Designing a minibinder for a Tolumonas DUF2066 protein

A surface that mixes exposed hydrocarbon with polar and charged groups poses a chemical problem: a binder must cover the nonpolar parts while compensating the polar ones for any water they lose. The site considered here, on a DUF2066 domain-containing protein from Tolumonas, is such a surface. All structures and binding changes below are a computational model's predictions, not experimental observations.

Target sequence: MLLSLGWSLPSQAMPERILCWLLDSTAKEQIVPDDKSTRWPQLFNYQSSVSYRFIFPIMDLDDATQIQPATIENAFMSPLLLVSRRYDADKLLLGQLHQQDGEWTLDWQLHDARNDGAVIIRGQARGMQNQLVNQVVAALEAYVQERNSVTVKNVRQLSQIDTGSKLARLETVAPVQSSYFQFY

Starting binder, 72 residues: MTLKERLREEFKKRNLKIPEFVLKNIDLLKGNPKMFVPEFVTELRKELGMSREQAEEVMQGLVKVLREYKEQ

Here is the predicted structure of the unmutated complex.
């Protein structure tokens, strides 16, 4: 009866769902799964904020025929978007993990799963596993703050369009910093 | 056979003339393909009027050629 007034309670913001397609050069199954035997999903989820939720894939046989390490390595979006649909992901995080002498490196990029897989940002991270994940999260938080800070209509998107030289240049949005301990 | 000849052959297999932007920018793919494959796909779609899936299939061929050439 009173429900016809259309209650407009403040909507609860749901964290963005980021599906992680990572390659680990040290593992036999290079594509990092949502598996408790590997630390990467746990490390990313421990660093999740109110703004993001990191998801890792659980691949079935059909997925394995469509997603190979080269698919991620080269950012082929058609199979990635297709397989990623059931996760209802807002973003795809693609990257390659390397390790040398106990130090990890990650070359990563973020794609908009809601906009045809368009590249949003690219970055690099390095260090111990926790330090690496902190750097990725910090870059994502910086991106979210720029997007939300309203200059809005969004200088970031305009610069992607305005890269006059067709393929001469990449834009990196957020610098990575080693001191990101976002406990607040 | 030169890299450019290999690339032209890859397009010829598909009854396509290799676009100039591919030859001009191929060195970008030698380093870190994932940084540039999406941009190449966009330009292939624009110049040749193909779908994303078709352009990605072309790029799979190009990336394979680059890998094989590099391993020589």
């Amino acid at each position: 009866m009173l429900l016809s007034l259309g209650w407009s309670l403040p909507s609860q913001a749901m964290p963005e769902r980021i599906l992680c397609w990572l390659l680990d050069s040290t593992a036999k199954e290079q594509i990092v799964p949502d598996d408790k035997s590997t630390r990467w999903p746990q490390l990313f989820n421990y660093q999740s904020s109110v703004s993001y939720r990191f998801i890792f894939p659980i691949m079935d046989l059909d997925d394995a025929t469509q997603i190979q390490p080269a698919t991620i390595e080269n950012a082929f979006m058609s199979p990635l978007l297709l397989v990623s649909r059931r996760y209802d992901a807002d973003k795809l995080l693609l990257g390659q993990l390397h390790q040398q002498d106990g130090e990890w490196t990650l070359d990563w990029q973020l794609h908009d799963a809601r906009n045809d897989g368009a590249v949003i940002i690219r970055g690099q991270a390095r260090g111990m596993q926790n330090q690496l994940v902190n750097q990725v999260v910090a870059a994502l938080e910086a991106y979210v703050q720029e997007r939300n800070s309203v200059t809005v209509k969004n200088v970031r998107q305009l610069s992607q369009i305005d890269t006059g030289s067709k393929l001469a240049r990449l834009e990196t949005v957020a610098p990575v910093q080693s001191s990101y301990f976002q406990f607040y | 056979m030169t890299l450019k000849e290999r690339l032209r052959e890859e397009f010829k297999k598909r009854n396509l003339k290799i676009p100039e932007f591919v030859l001009k920018n191929i060195d970008l793919l030698k380093g870190n393909p994932k940084m540039f494959v999406p941009e190449f796909v966009t330009e292939l779609r624009k110049e040749l009027g193909m779908s994303r899936e078709q352009a990605e299939e072309v790029m799979q061929g190009l990336v394979k050629v680059l890998r094989e050439y590099k391993e020589q």

In the starting model, the binder's third helix lies against target residues including Asn74, Ala75, Val119 and Arg122, while its fourth covers Phe76 through Ser78. Both reach the target's Asp116. Each round makes one substitution in the parent sequence, the best design up to that point.

Round 1. R52E reverses the charge of binder Arg52, a fourth-helix residue that hydrogen-bonds to target Ser78 and forms a salt bridge with Asp116. Predicted affinity decreases sharply. The model cannot place the variant reliably, plausibly because the new carboxylate faces the like charge of Asp116.

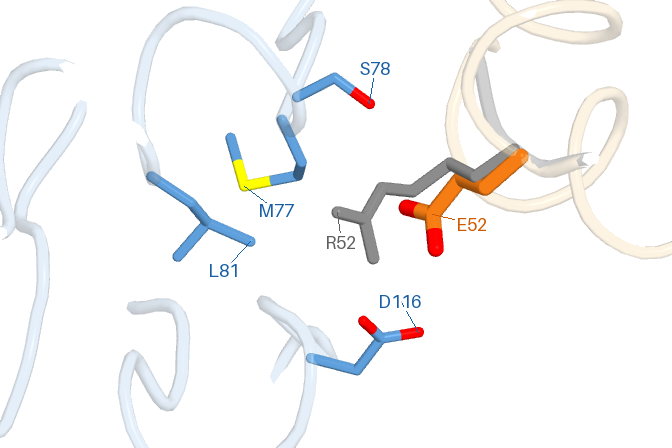
R52E, laid onto the parent's pose near target Ser78 and Asp116, with the old side chain gray, the new one orange and target residues blue. Each close-up shows one of several predicted models, with close polar atoms joined by dashes; some don't hold up in repeat predictions, and the text doesn't count them.

Round 2. V63H puts an imidazole ring where binder Val63, in the fourth helix, rests against target Asn74. The substitution is predicted to be strongly deleterious. No dependable complex emerges; histidine may be too bulky or too polar for the space valine occupies.

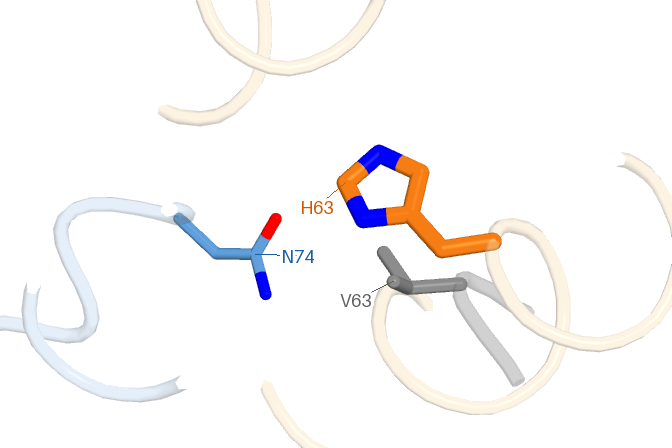
V63H beside target Asn74.

Round 3. Binder Lys34, in the third helix, lies against target Asn74 and Asp107 and makes a backbone hydrogen bond to Gln109. With K34E, predicted binding is greatly reduced and the binding mode becomes uncertain. Glutamate has the same backbone, so the likelier problem is its negative charge near Asp107.

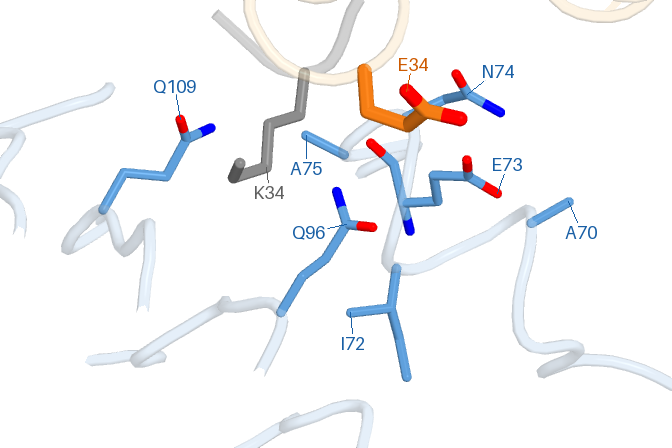
K34E, laid onto the parent's pose near target Glu73, Asn74, Gln96 and Gln109.

Round 4. P38S replaces binder Pro38, whose ring sits against target Ala75 and Val119 from the third helix. The variant scores below the parent, without a trustworthy placement. Serine probably gives up both a compact nonpolar contact and proline's restraint on the backbone.

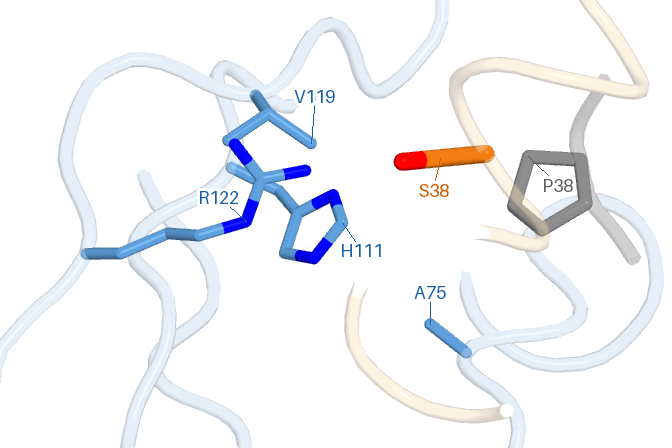
P38S among target Ala75, His111, Val119 and Arg122.

Round 5. N25V alters binder Asn25, a second-helix residue with no persistent contact to the target. The design is predicted to bind much more weakly, and its position on the target is unresolved. The contacts do not explain this, though an effect on the binder's own fold is possible.

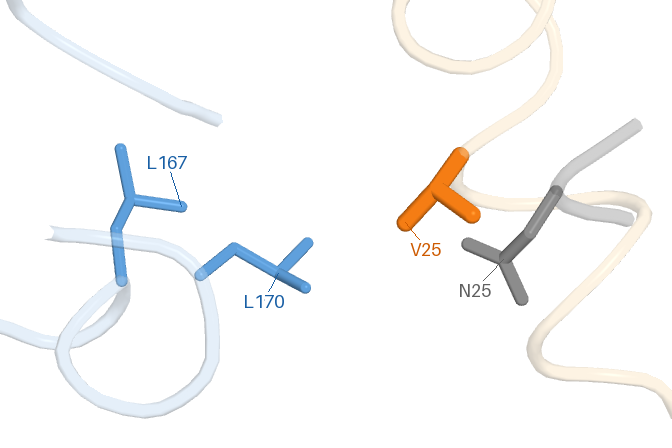
N25V with target Leu167 and Leu170.

Round 6. R52N puts a short, neutral amide in place of binder Arg52, the partner of target Ser78 and Asp116. Predicted affinity decreases, and no convincing complex forms in the model. The loss is smaller than with glutamate, consistent with asparagine avoiding repulsion but lacking arginine's reach.

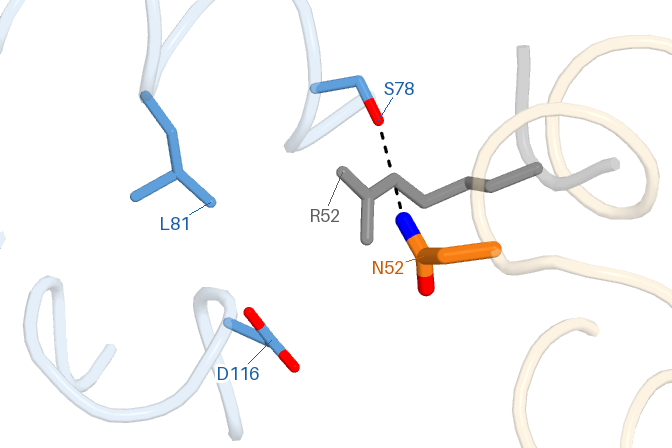
R52N near target Ser78, Leu81 and Asp116.

Round 7. M59I introduces a branched side chain at binder Met59, which only grazes target Phe76 from the fourth helix. The substitution is predicted to be neutral. Ile59 now packs against Phe76, binder Pro33 meets Asn74, and binder Lys34 forms a salt bridge with Asp107. However, binder Glu39 and Val63 lose their contacts with Arg122 and Asn74, respectively. The changes may cancel, and the starting design remains the parent.

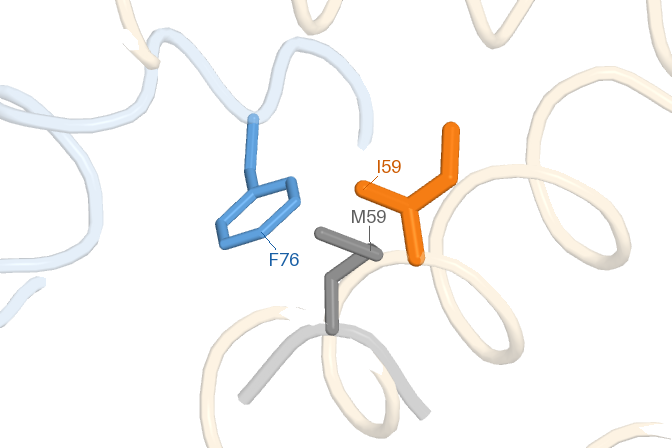
M59I beside target Phe76.

Round 8. E39K reverses the charge of binder Glu39, which forms a salt bridge from the third helix to target Arg122. The variant is predicted to bind far more tightly and becomes the parent sequence. The binder shifts, and Lys39 lies against target Phe181. Binder Asn32 gains a hydrogen bond and Lys34 a salt bridge, both to Asp107, while Pro33 meets Asn74; binder Met35 loses its backbone hydrogen bond to Arg122. Giving up the original ion pair may allow a better overall fit. The Pro33 and Lys34 contacts also appear in round 7, so they are unlikely to be the whole explanation.

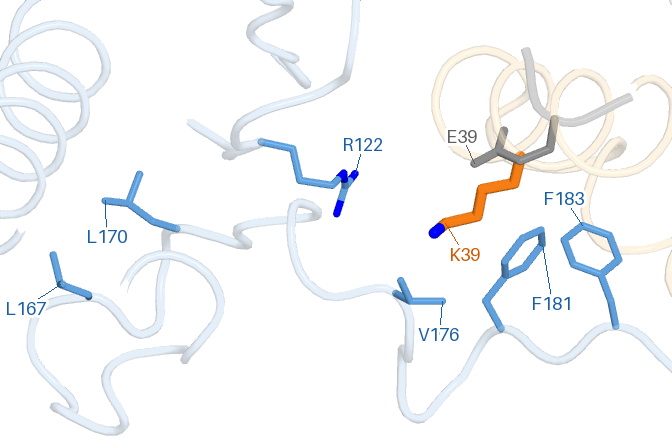
E39K with target residues including Arg122, Phe181 and Phe183.

Round 9. V37I adds a methylene group to binder Val37, which fits against target Asn74 and Phe76 from the third helix. The variant scores far below the parent and cannot be positioned with confidence. Because the chemistry hardly changes, the likely cause is a space too tight for the extra carbon.

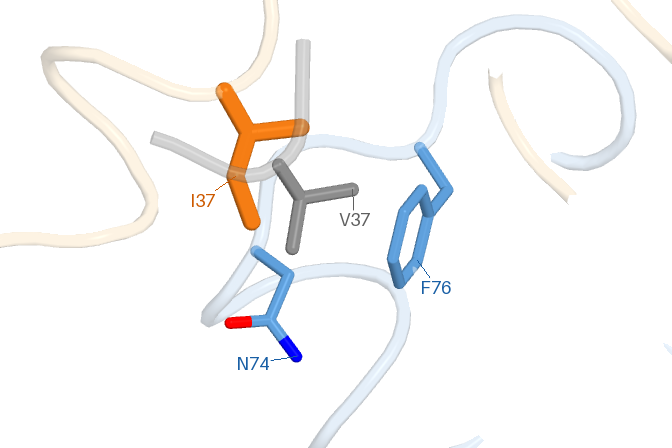
V37I beside target Asn74 and Phe76.

Round 10. R52M offers a long, uncharged side chain in place of binder Arg52, with its hydrogen bond to target Ser78 and salt bridge to Asp116. Predicted binding is improved, and Met52 joins Lys39 in the parent sequence. Methionine packs against target Met77, Ser78 and Asp116, although binder Lys34 and Phe40 lose contact with Trp108 and Phe181, respectively. Taken with glutamate and asparagine, both tried on an earlier parent, this suggests that reach and hydrocarbon surface matter more here than positive charge.

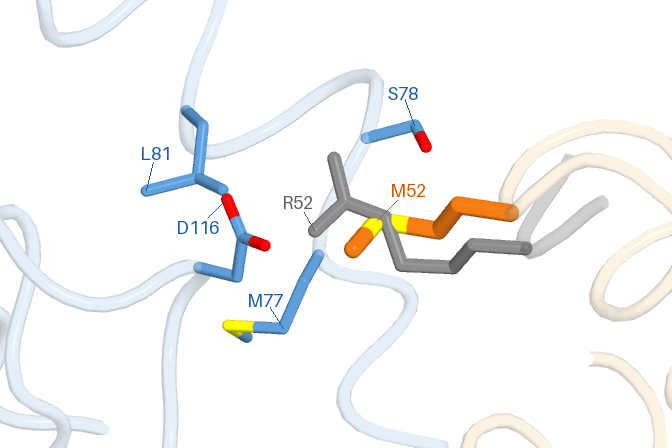
R52M among target Met77, Ser78, Leu81 and Asp116.

Round 11. Binder Gln60, in the fourth helix, rests on target Phe76, and Q60K changes it to lysine. Predicted affinity increases, so this substitution is also carried forward. Lys60 keeps the Phe76 contact, binder Met35 regains its backbone hydrogen bond to Arg122, and binder Lys34 no longer packs against Asn74 and Ala75. Lysine's methylene chain or its charge may suit the aromatic ring, but the contacts do not settle the reason.

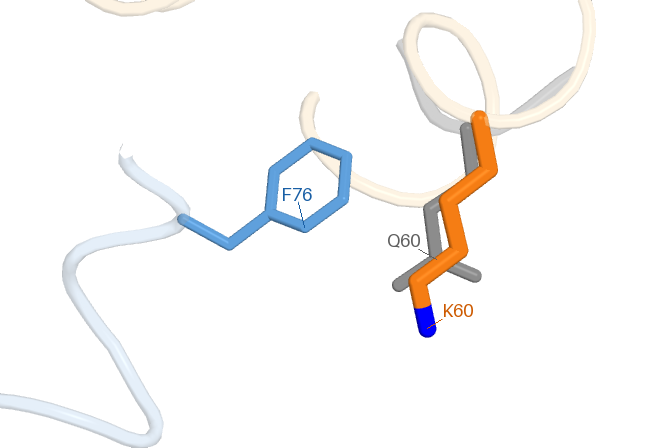
Q60K beside target Phe76.

Round 12. R45D places an acid at binder Arg45, the third-helix salt-bridge partner of target Asp116. This is predicted to be highly deleterious, and the model finds no reliable binding mode. An attraction probably becomes a repulsion, made more costly now that position 52 no longer supplies a positive charge.

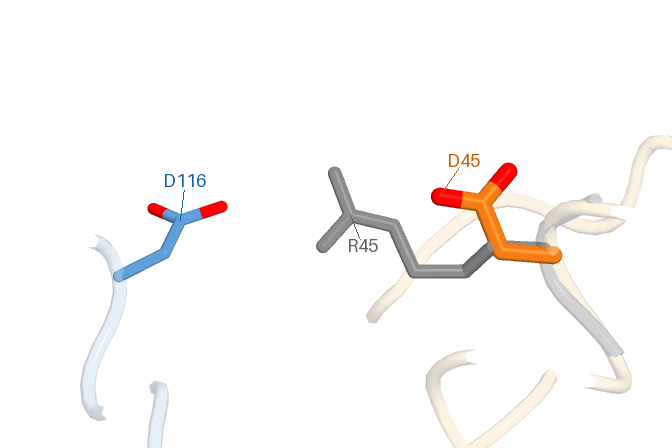
R45D, laid onto the parent's pose near target Asp116.

Round 13. E56K changes binder Glu56, a fourth-helix residue that packs against target Phe76 and Ser78 and hydrogen-bonds to the Ser78 side chain and the backbone of Met77 and Ser78. Predicted binding is severely reduced, leaving the complex ill defined. Backbone NH groups need an acceptor, a role that a carboxylate can fill and lysine's ammonium group cannot.

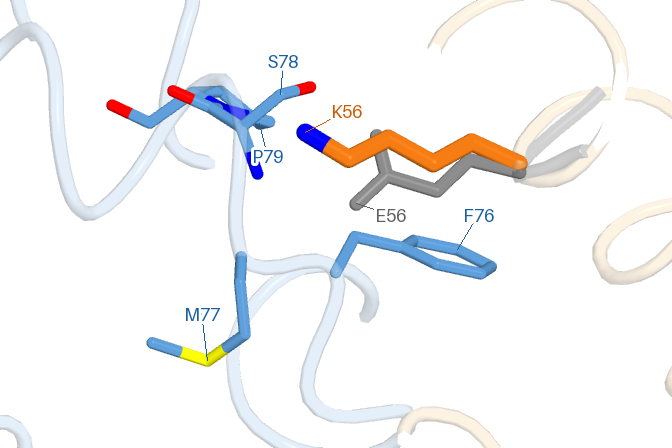
E56K, laid onto the parent's pose near target Phe76, Met77, Ser78 and Pro79.

Round 14. P33L replaces binder Pro33, which touches target Asn74 from the beginning of the third helix. The variant is predicted to bind much more weakly, with no credible placement. Leucine may be a poor match for this polar patch, bringing extra bulk without any side-chain hydrogen bonding.

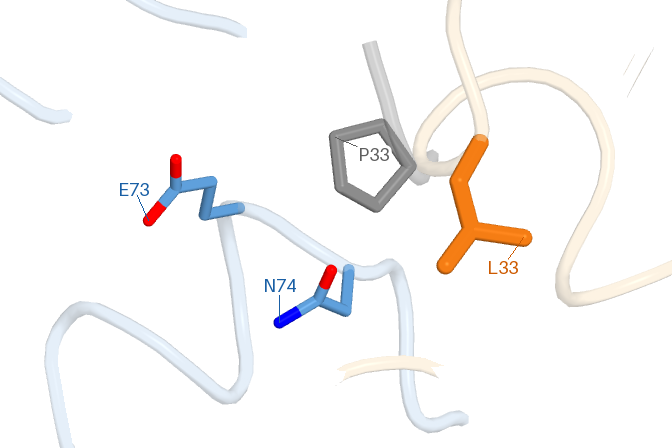
P33L near target Glu73 and Asn74.

Round 15. P38L puts a larger nonpolar residue where binder Pro38 meets target Ala75 and Val119. Predicted affinity decreases steeply, and the binder's location is again uncertain. Together with the serine result, this suggests that proline's compact shape or rigidity matters, and that hydrophobicity alone is not enough.

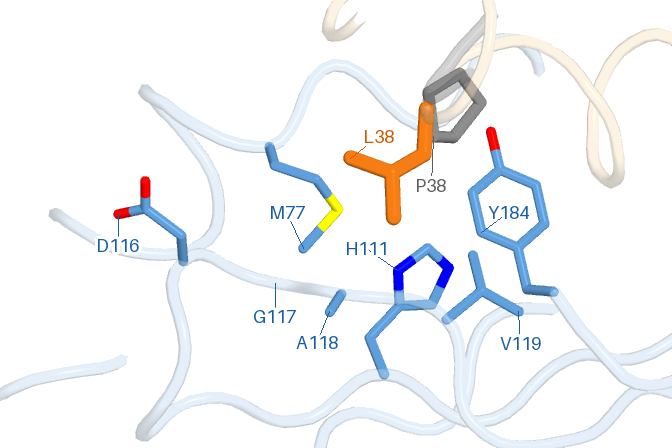
P38L, laid onto the parent's pose near target His111, Asp116 and Val119.

Round 16. P33R brings a long, charged side chain to the place where binder Pro33 contacts target Asn74. Predicted binding is essentially unchanged, and the parent is kept. Arg33 forms a salt bridge with target Glu73, and both packs against and hydrogen-bonds to Asn74. The binder shifts, however, losing its contacts from Met35 to Arg122, Glu53 to Ser78 and Val63 to Asn74. The new polar bonds, unavailable to leucine, may just offset these losses.

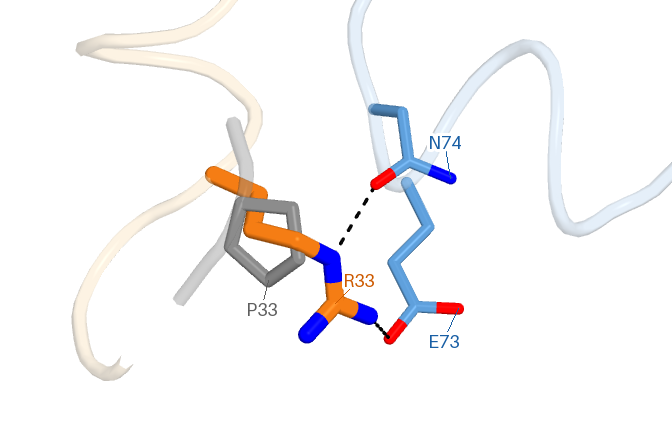
P33R near target Glu73 and Asn74, with the parent laid onto the variant's pose.

Round 17. E56T substitutes a short hydroxyl-bearing side chain for binder Glu56, which contacts target Phe76 through Ser78. The variant scores far below the parent and yields no dependable complex. Threonine probably cannot reach or replace the carboxylate's hydrogen bonds; as with lysine, being polar does not appear to suffice.

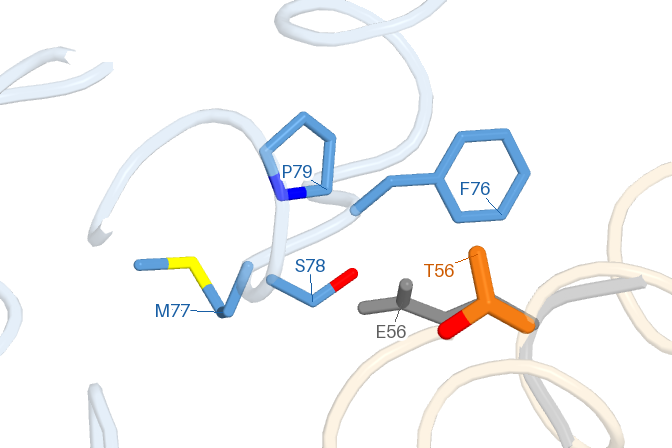
E56T, laid onto the parent's pose near target Phe76, Met77, Ser78 and Pro79.

The best design overall carries E39K/R52M/Q60K. It is predicted to bind far more tightly than the starting design, and its interface is modelled with confidence.

Final binder: MTLKERLREEFKKRNLKIPEFVLKNIDLLKGNPKMFVPKFVTELRKELGMSMEQAEEVMKGLVKVLREYKEQ

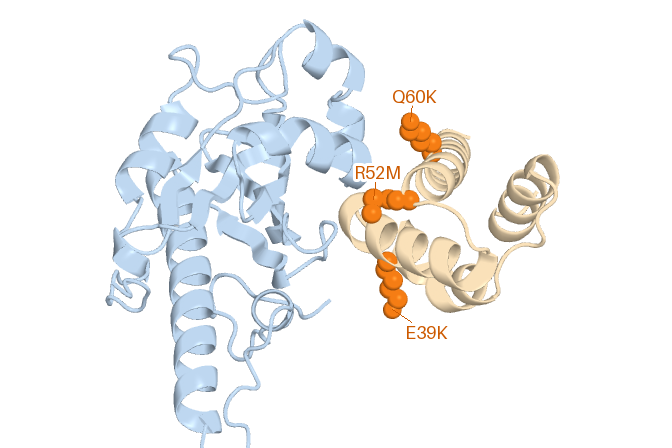
The whole final complex, with the target pale blue, the binder pale orange and the side chains that differ from the start shown as orange spheres.

For this target, the predictions favor a close fit along its Asn74 to Ser78 stretch, supported by specific polar partners. On the binder, Glu56 supplies hydrogen-bond acceptors to target Met77 and Ser78, Arg45 pairs with Asp116, and Lys34 lies against Asp107 within a hydrogen-bond network that includes Gln96 and Gln109. Compact side chains suit the close contacts: binder Val37 and Val63 at target Asn74, and Pro38 at Ala75 and Val119. Position 52 favors long, nonpolar methionine, position 60 favors lysine against Phe76, and position 33 accepts proline or arginine. Lysine is strongly favored over glutamate at 39, although it has no steady target contact in the final model.

The predictions disfavor acids at binder positions 34, 45 and 52, added bulk at 37, 38 and 63, leucine at 33, serine at 38, asparagine at 52, and loss of the carboxylate at 56. They also favor keeping Asn25, even though it makes no lasting contact with the target.